Mutating a nanobody against a Salibacter protein

The target is the viral A-type inclusion protein from Salibacter, or possibly one domain of it.

Target sequence: MKKIITGVAILALAACGNSSSKKNDENQGERKKLMEDVMALHDKYMPQMDSLKNLNNRLGTQLDSVVKDSAMTIEFENARTQLENASEGMMDWMRNFEKPADSVKKEEAINYLNDQKQLMENVGVEMEKSMHRADSLLNLSKKK

Starting nanobody, numbered sequentially along the chain: EVQLVESGGGLVQAGGSLRLSCVASGIIDDDERLAWYRQPPGNERDWVATIKGDTPIYADSVKGRFTVSRDNAKNTLYLQMNSLEPEDTATYYCWDSEDMIWGQGTLVTVSS

Computed backbone of the complex, before any changes:
Amino acid sequence: MKKIITGVAILALAACGNSSSKKNDENQGERKKLMEDVMALHDKYMPQMDSLKNLNNRLGTQLDSVVKDSAMTIEFENARTQLENASEGMMDWMRNFEKPADSVKKEEAINYLNDQKQLMENVGVEMEKSMHRADSLLNLSKKK
Amino acid sequence: EVQLVESGGGLVQAGGSLRLSCVASGIIDDDERLAWYRQPPGNERDWVATIKGDTPIYADSVKGRFTVSRDNAKNTLYLQMNSLEPEDTATYYCWDSEDMIWGQGTLVTVSS
């Protein structure tokens, strides 16, 4: 016989005494702090999106007019793709991130937010790597 | 349902100014990030500005020309756009971090 997967009944936790419990306030504070940590990383990296676009455009201009070497052409194209992928990584994060509902178990919400914090750190690393690579290539072509 | 509604777009000559508004159907507070994005015709959506509390951050392309502000009593986000250039032509969207939602957009056309 096939096992019937029964959906977990969502118990609505009626926290009628929300104002009377100091432990609930402290636990909500931990989740709120993690949410702020995630959003602080977003604030750190979102302004760099304009820099990614600027570097990508500058690589494109040099590719069209200055770069003649087929190996350097590949390097410039790969650097442009890396900038585009880094930019898409931020936008993908924004599309997929969901603030945990208050009804989500505390441990589950904290685990999710820690995973999202790590994901934003990885997005930031890829943005910084792509910009450093682009800067290096632009400076190299300038010296020639 | 929480909704964001942008308004204030229109046709303006280069060098001109516009003020955009984004009204939220729900309560906004200082812990939320509110942002403006824009989508130029035929292009992807670009970040313009974010505000948390009274602290704004801006894209380099608009810094010094655009000012983002909020009025929590009116559940409204503003974008004051000065010294407009043809490159500012886009549909402008507001964004809210609490629910990760977008408005439907308001078109700004800057003619030379």

All structures here are computed rather than measured, so every effect on binding is a prediction.

The first step mutates the nanobody's Glu98 to Asp. This CDR3 glutamate forms a salt bridge with target Lys99. Computed binding goes down sharply, and the variant cannot be placed reliably on the target. Asp keeps the charge but is one carbon shorter, which suggests that reach matters here.

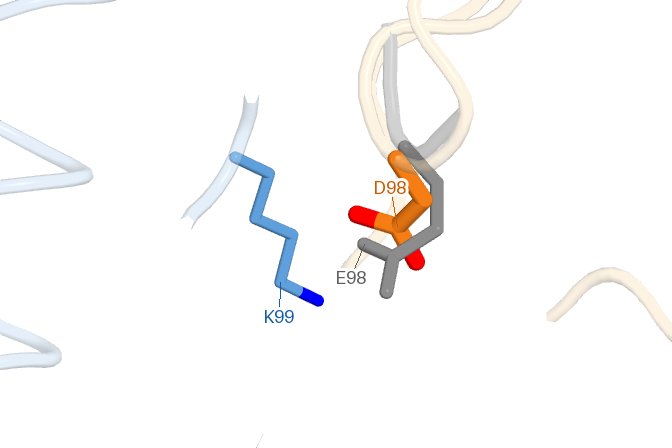
Glu98 to Asp near target Lys99, with the old side chain in gray, the new one in orange and the target in blue. In every panel, a dashed line is a polar contact in that particular model; the text follows the consensus of the predictions, so the two can differ.

Working again from the starting design, the next step changes Ala59 to Leu in CDR2, where the alanine only grazes target Asp50. The mutation is expected to hurt. Leu rests against Asp50 and new packing appears elsewhere, but the nanobody's Asp60 loses its backbone hydrogen bond to Asp50. That bond may be worth more than a greasy contact with a charged residue.

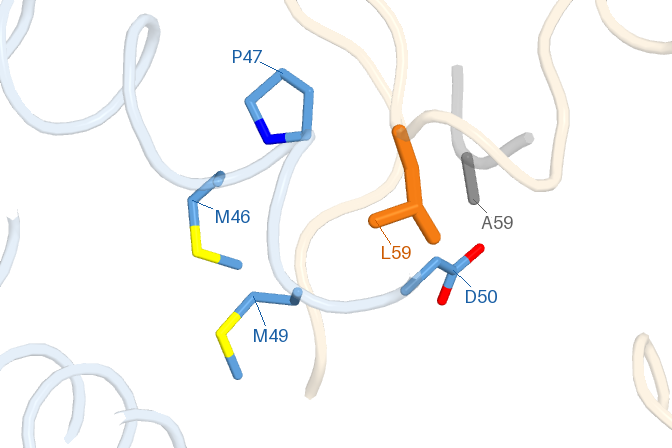
Ala59 to Leu, with target Met46, Pro47, Met49 and Asp50.

Next comes Trp95 to Phe, at a CDR3 position that lies against target Met94. This is predicted to improve binding greatly, and the variant becomes the current lead. Phe keeps the Met94 contact, while the nanobody's Ile57 now meets target Asp43 and its Glu98 gives up the salt bridge to target Lys99. The smaller ring probably lets the whole nanobody settle into a better fit, one that can do without that bridge.

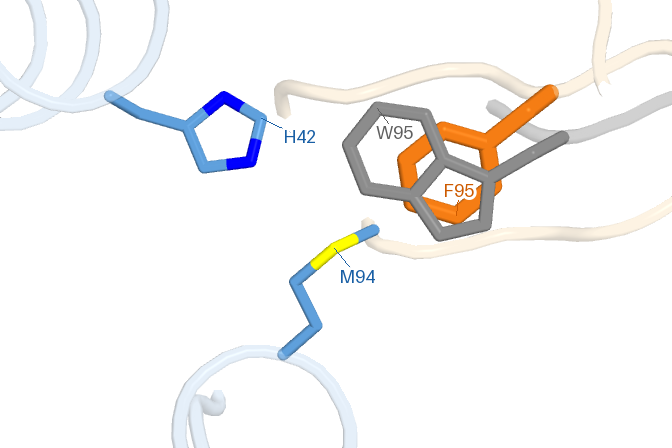
Trp95 to Phe, with target His42 and Met94.

With Phe95 carried forward, the following step mutates Ile57 to Thr, changing the CDR2 side chain that leans on target Asp43. The mutation is predicted to be strongly deleterious. Thr makes no lasting contact with the target, perhaps because it is too short to span the gap.

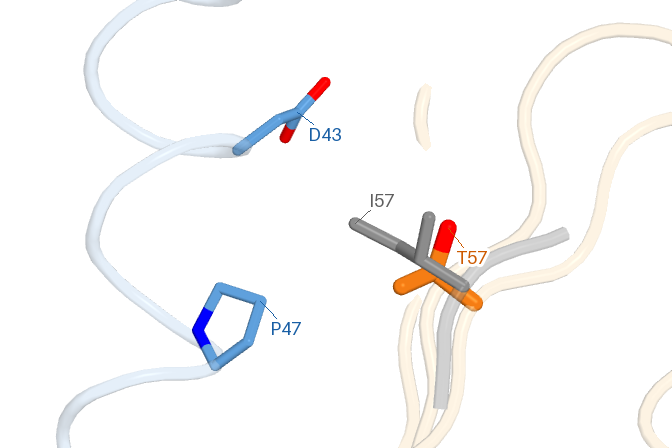
Ile57 to Thr, with target Asp43 and Pro47.

In CDR1, Arg33 to Tyr replaces a residue that forms salt bridges with target Glu36 and Asp43 and presses against Met39 and Asp43. Computed binding falls steeply, and no dependable bound arrangement emerges. A neutral ring cannot balance two acidic groups, which is the likely cause.

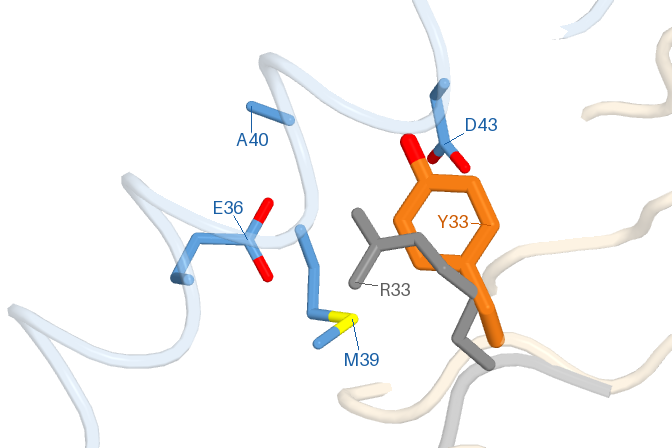
Arg33 to Tyr, overlaid on the earlier design's pose, with target Glu36, Met39, Ala40 and Asp43.

Ser97 to Glu alters a CDR3 residue that, in the current lead, just brushes target Met39. This is expected to hurt badly, and the position of the nanobody becomes uncertain. A long, negative side chain may crowd the site or be repelled by nearby target Asp43.

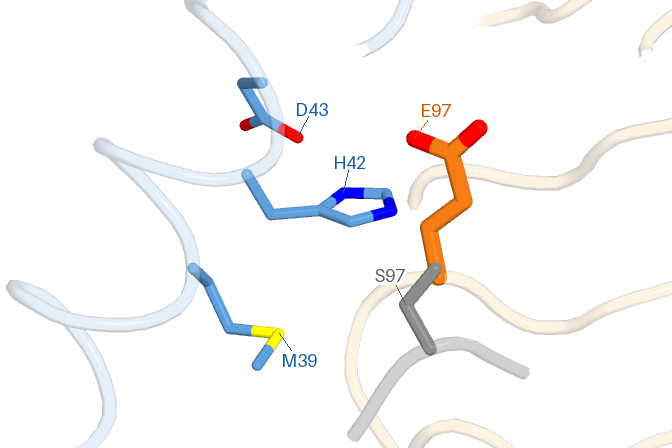
Ser97 to Glu, with target Met39, His42 and Asp43.

Further along CDR3, Met100 to Ile changes the side chain nestled against target Trp93 and Phe97. The mutation is predicted to impair binding severely, leaving no trustworthy model of the complex. Both residues are hydrophobic, so shape seems to be the issue. Flexible Met can follow the faces of aromatic rings, whereas Ile is shorter and branches next to the backbone.

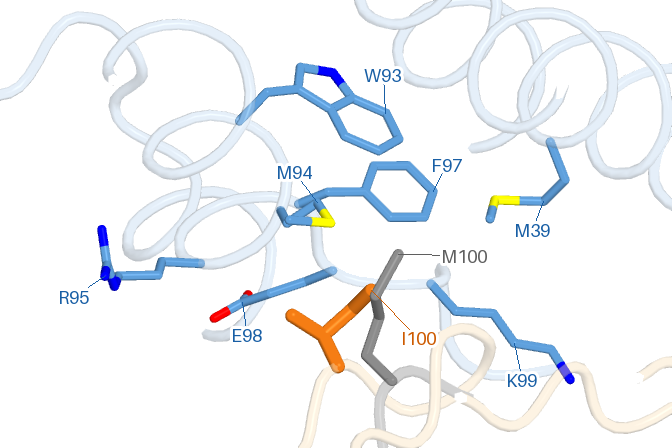
Met100 to Ile, with target residues including Met39, Trp93, Met94 and Phe97.

The next step returns to the CDR2 contact with target Asp43, mutating Ile57 to Asn. Computed binding goes down. Asn leaves Asp43 and only skims target Pro47. Both polar replacements lose the packing that Ile provides, suggesting that its nonpolar bulk is useful even beside an acidic residue.

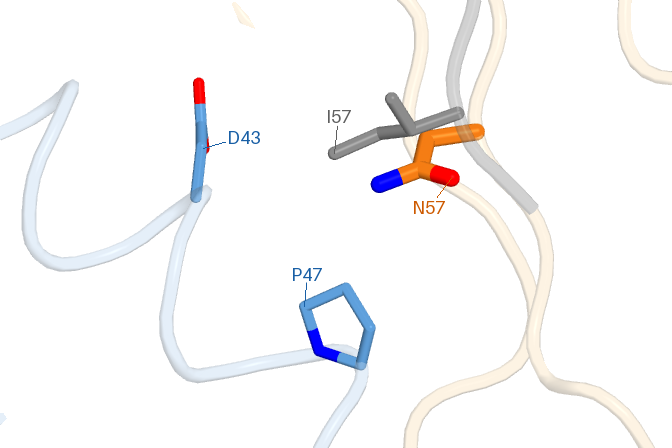
Ile57 to Asn, with target Asp43 and Pro47.

Met100 to Asn puts an amide where the nanobody's methionine meets target Trp93 and Phe97. It is predicted to be highly deleterious. Asn forms a hydrogen bond with the backbone of Phe97, but the packing against both aromatic residues is gone. As with Ile, a shorter side chain apparently cannot reproduce the fit of Met, and the hydrogen bond does not make up for it.

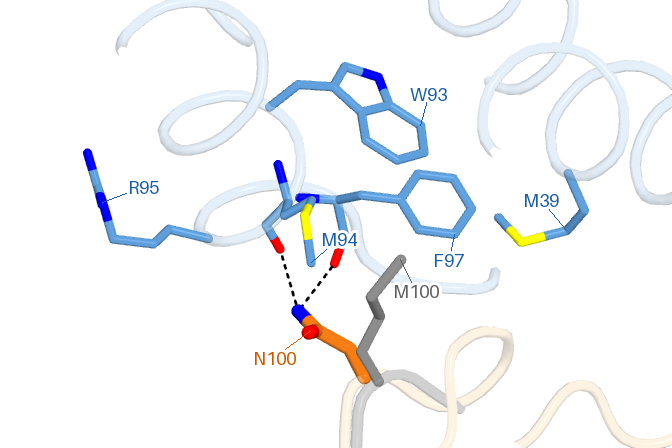
Met100 to Asn, with target residues including Met39, Trp93, Met94 and Phe97.

Arg33 to Ile places a hydrophobic residue where the nanobody's arginine pairs with target Glu36 and Asp43 and lies along Met39. Computed binding drops far below that of the current lead, with no well-defined binding position. Ile might suit a neighboring methionine, but like Tyr it offers the two acids no positive charge, which probably matters more.

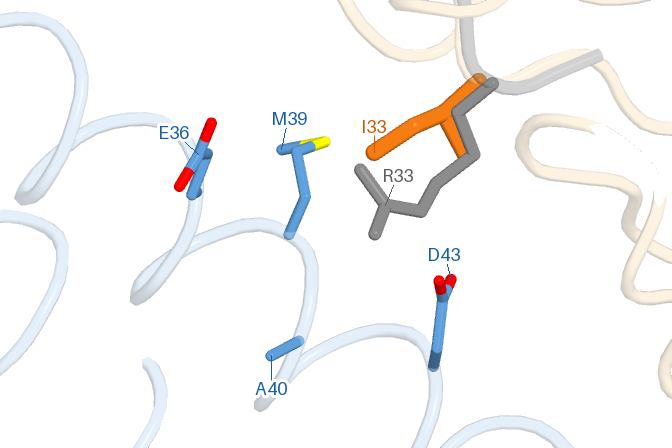
Arg33 to Ile, with target Glu36, Met39, Ala40 and Asp43.

Ser97 to Thr adds a methyl group to the CDR3 serine that lightly touches target Met39. This is predicted to be beneficial, so the current lead now carries both Phe95 and Thr97. Thr makes glancing contact with target His42 as well as Met39. Such faint contacts explain little, though a small, neutral addition may fill spare room or steady the loop where a long, charged Glu would not fit.

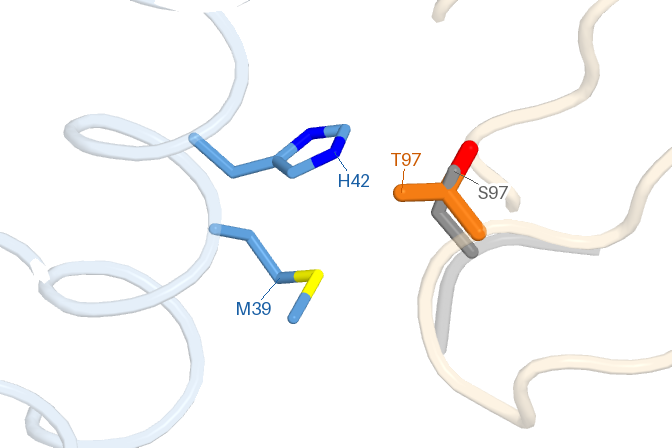
Ser97 to Thr, with target Met39 and His42.

On this double mutant, Asp99 to Gly removes a CDR3 side chain that now forms a salt bridge with target Lys99. The mutation is predicted to be roughly neutral, and the current lead keeps Asp. Gly has no persistent contact with the target. The bridge seems to contribute little, as is common when a charge pair must compete with water.

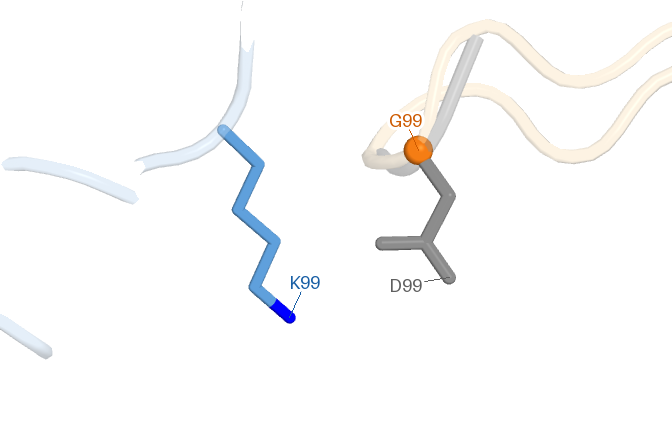
The nanobody's Asp99 to Gly, with target Lys99.

Next door is Glu98 to Tyr. In the current lead, the nanobody's glutamate rests on target Met35 and Met39, close to the similarly charged Glu36. The change is predicted to impair binding. Tyr lies against target Met35 and Lys99 but loses Met39, and that loss may outweigh any relief from charge repulsion.

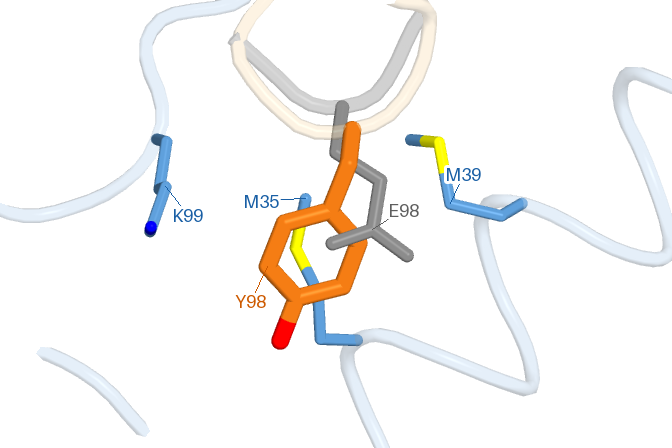
Glu98 to Tyr, with target Met35, Met39 and Lys99.

Glu98 to Val swaps the same glutamate, lying across target Met35 and Met39, for a small branched residue. Computed binding goes down by a wide margin. Val makes only marginal contact with target Met35, Met39, Phe97 and Lys99. Together with the earlier Asp variant, this points to a need for length at this position.

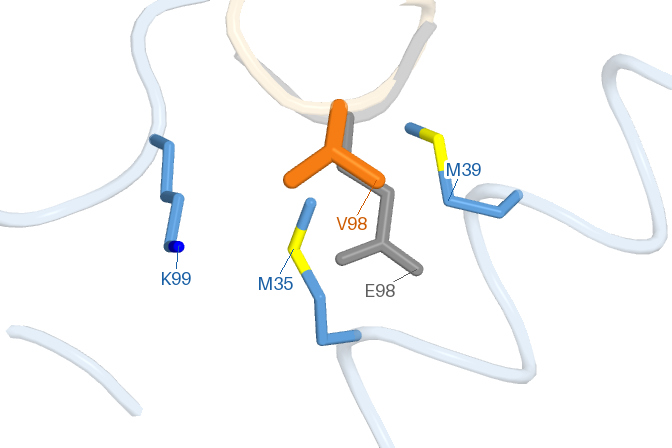
Glu98 to Val, with target Met35, Met39 and Lys99.

Arg33 to Lys exchanges one positive residue for another at the CDR1 site that engages target Glu36, Met39 and Asp43. It is expected to hurt greatly, and the variant has no convincing placement on the target. Charge alone appears insufficient. The broad, flat guanidinium group of Arg can donate hydrogen bonds to two acids at once, a geometry that the single amine of Lys probably cannot match here.

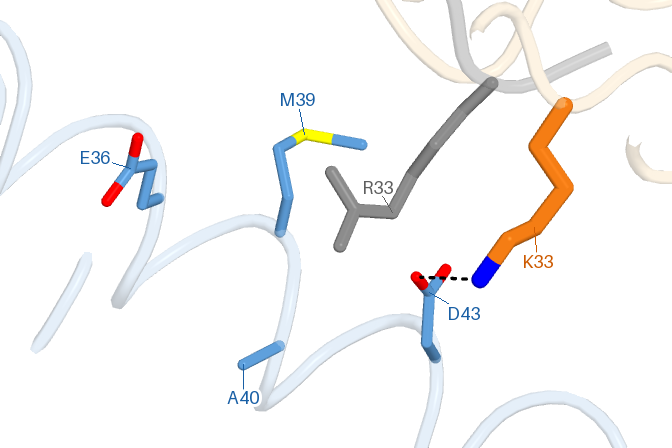
Arg33 to Lys, with target Glu36, Met39, Ala40 and Asp43.

The best design overall combines Trp95 to Phe with Ser97 to Thr. It is predicted to bind far better than the starting nanobody, and its interface is modeled with confidence.

Final sequence: EVQLVESGGGLVQAGGSLRLSCVASGIIDDDERLAWYRQPPGNERDWVATIKGDTPIYADSVKGRFTVSRDNAKNTLYLQMNSLEPEDTATYYCFDTEDMIWGQGTLVTVSS

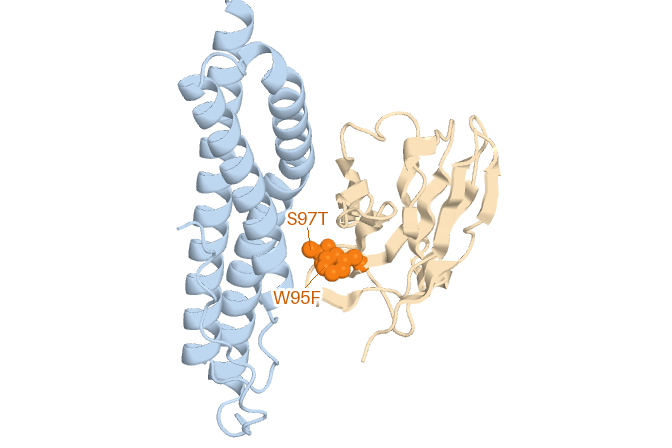
The final complex, with the target in pale blue, the nanobody in pale orange and the mutated side chains, Phe95 and Thr97, as orange spheres.

Against this target, the predictions favor a binder that pairs one precise charge interaction with well-fitted packing. They call for Arg at nanobody position 33 to span target Glu36 and Asp43, and flexible Met at 100 against target Trp93, Met94 and Phe97. They prefer Phe over Trp at 95 beside target Met94, small neutral Thr at 97, Ile at 57, and the reach of Glu at 98 across target Met35 and Met39. The nanobody's Tyr37, Trp47 and Trp102 add packing, and its Asp46 and Lys52 add salt bridges, though none of these is tested by mutation.

The predictions argue against replacing Arg33, even with Lys, and against shortening the side chain at 98 or 100. They also disfavor Tyr at 98, small polar residues at 57, a long acid at 97 and the extra bulk of Leu at 59. A salt bridge to target Lys99 appears to be optional.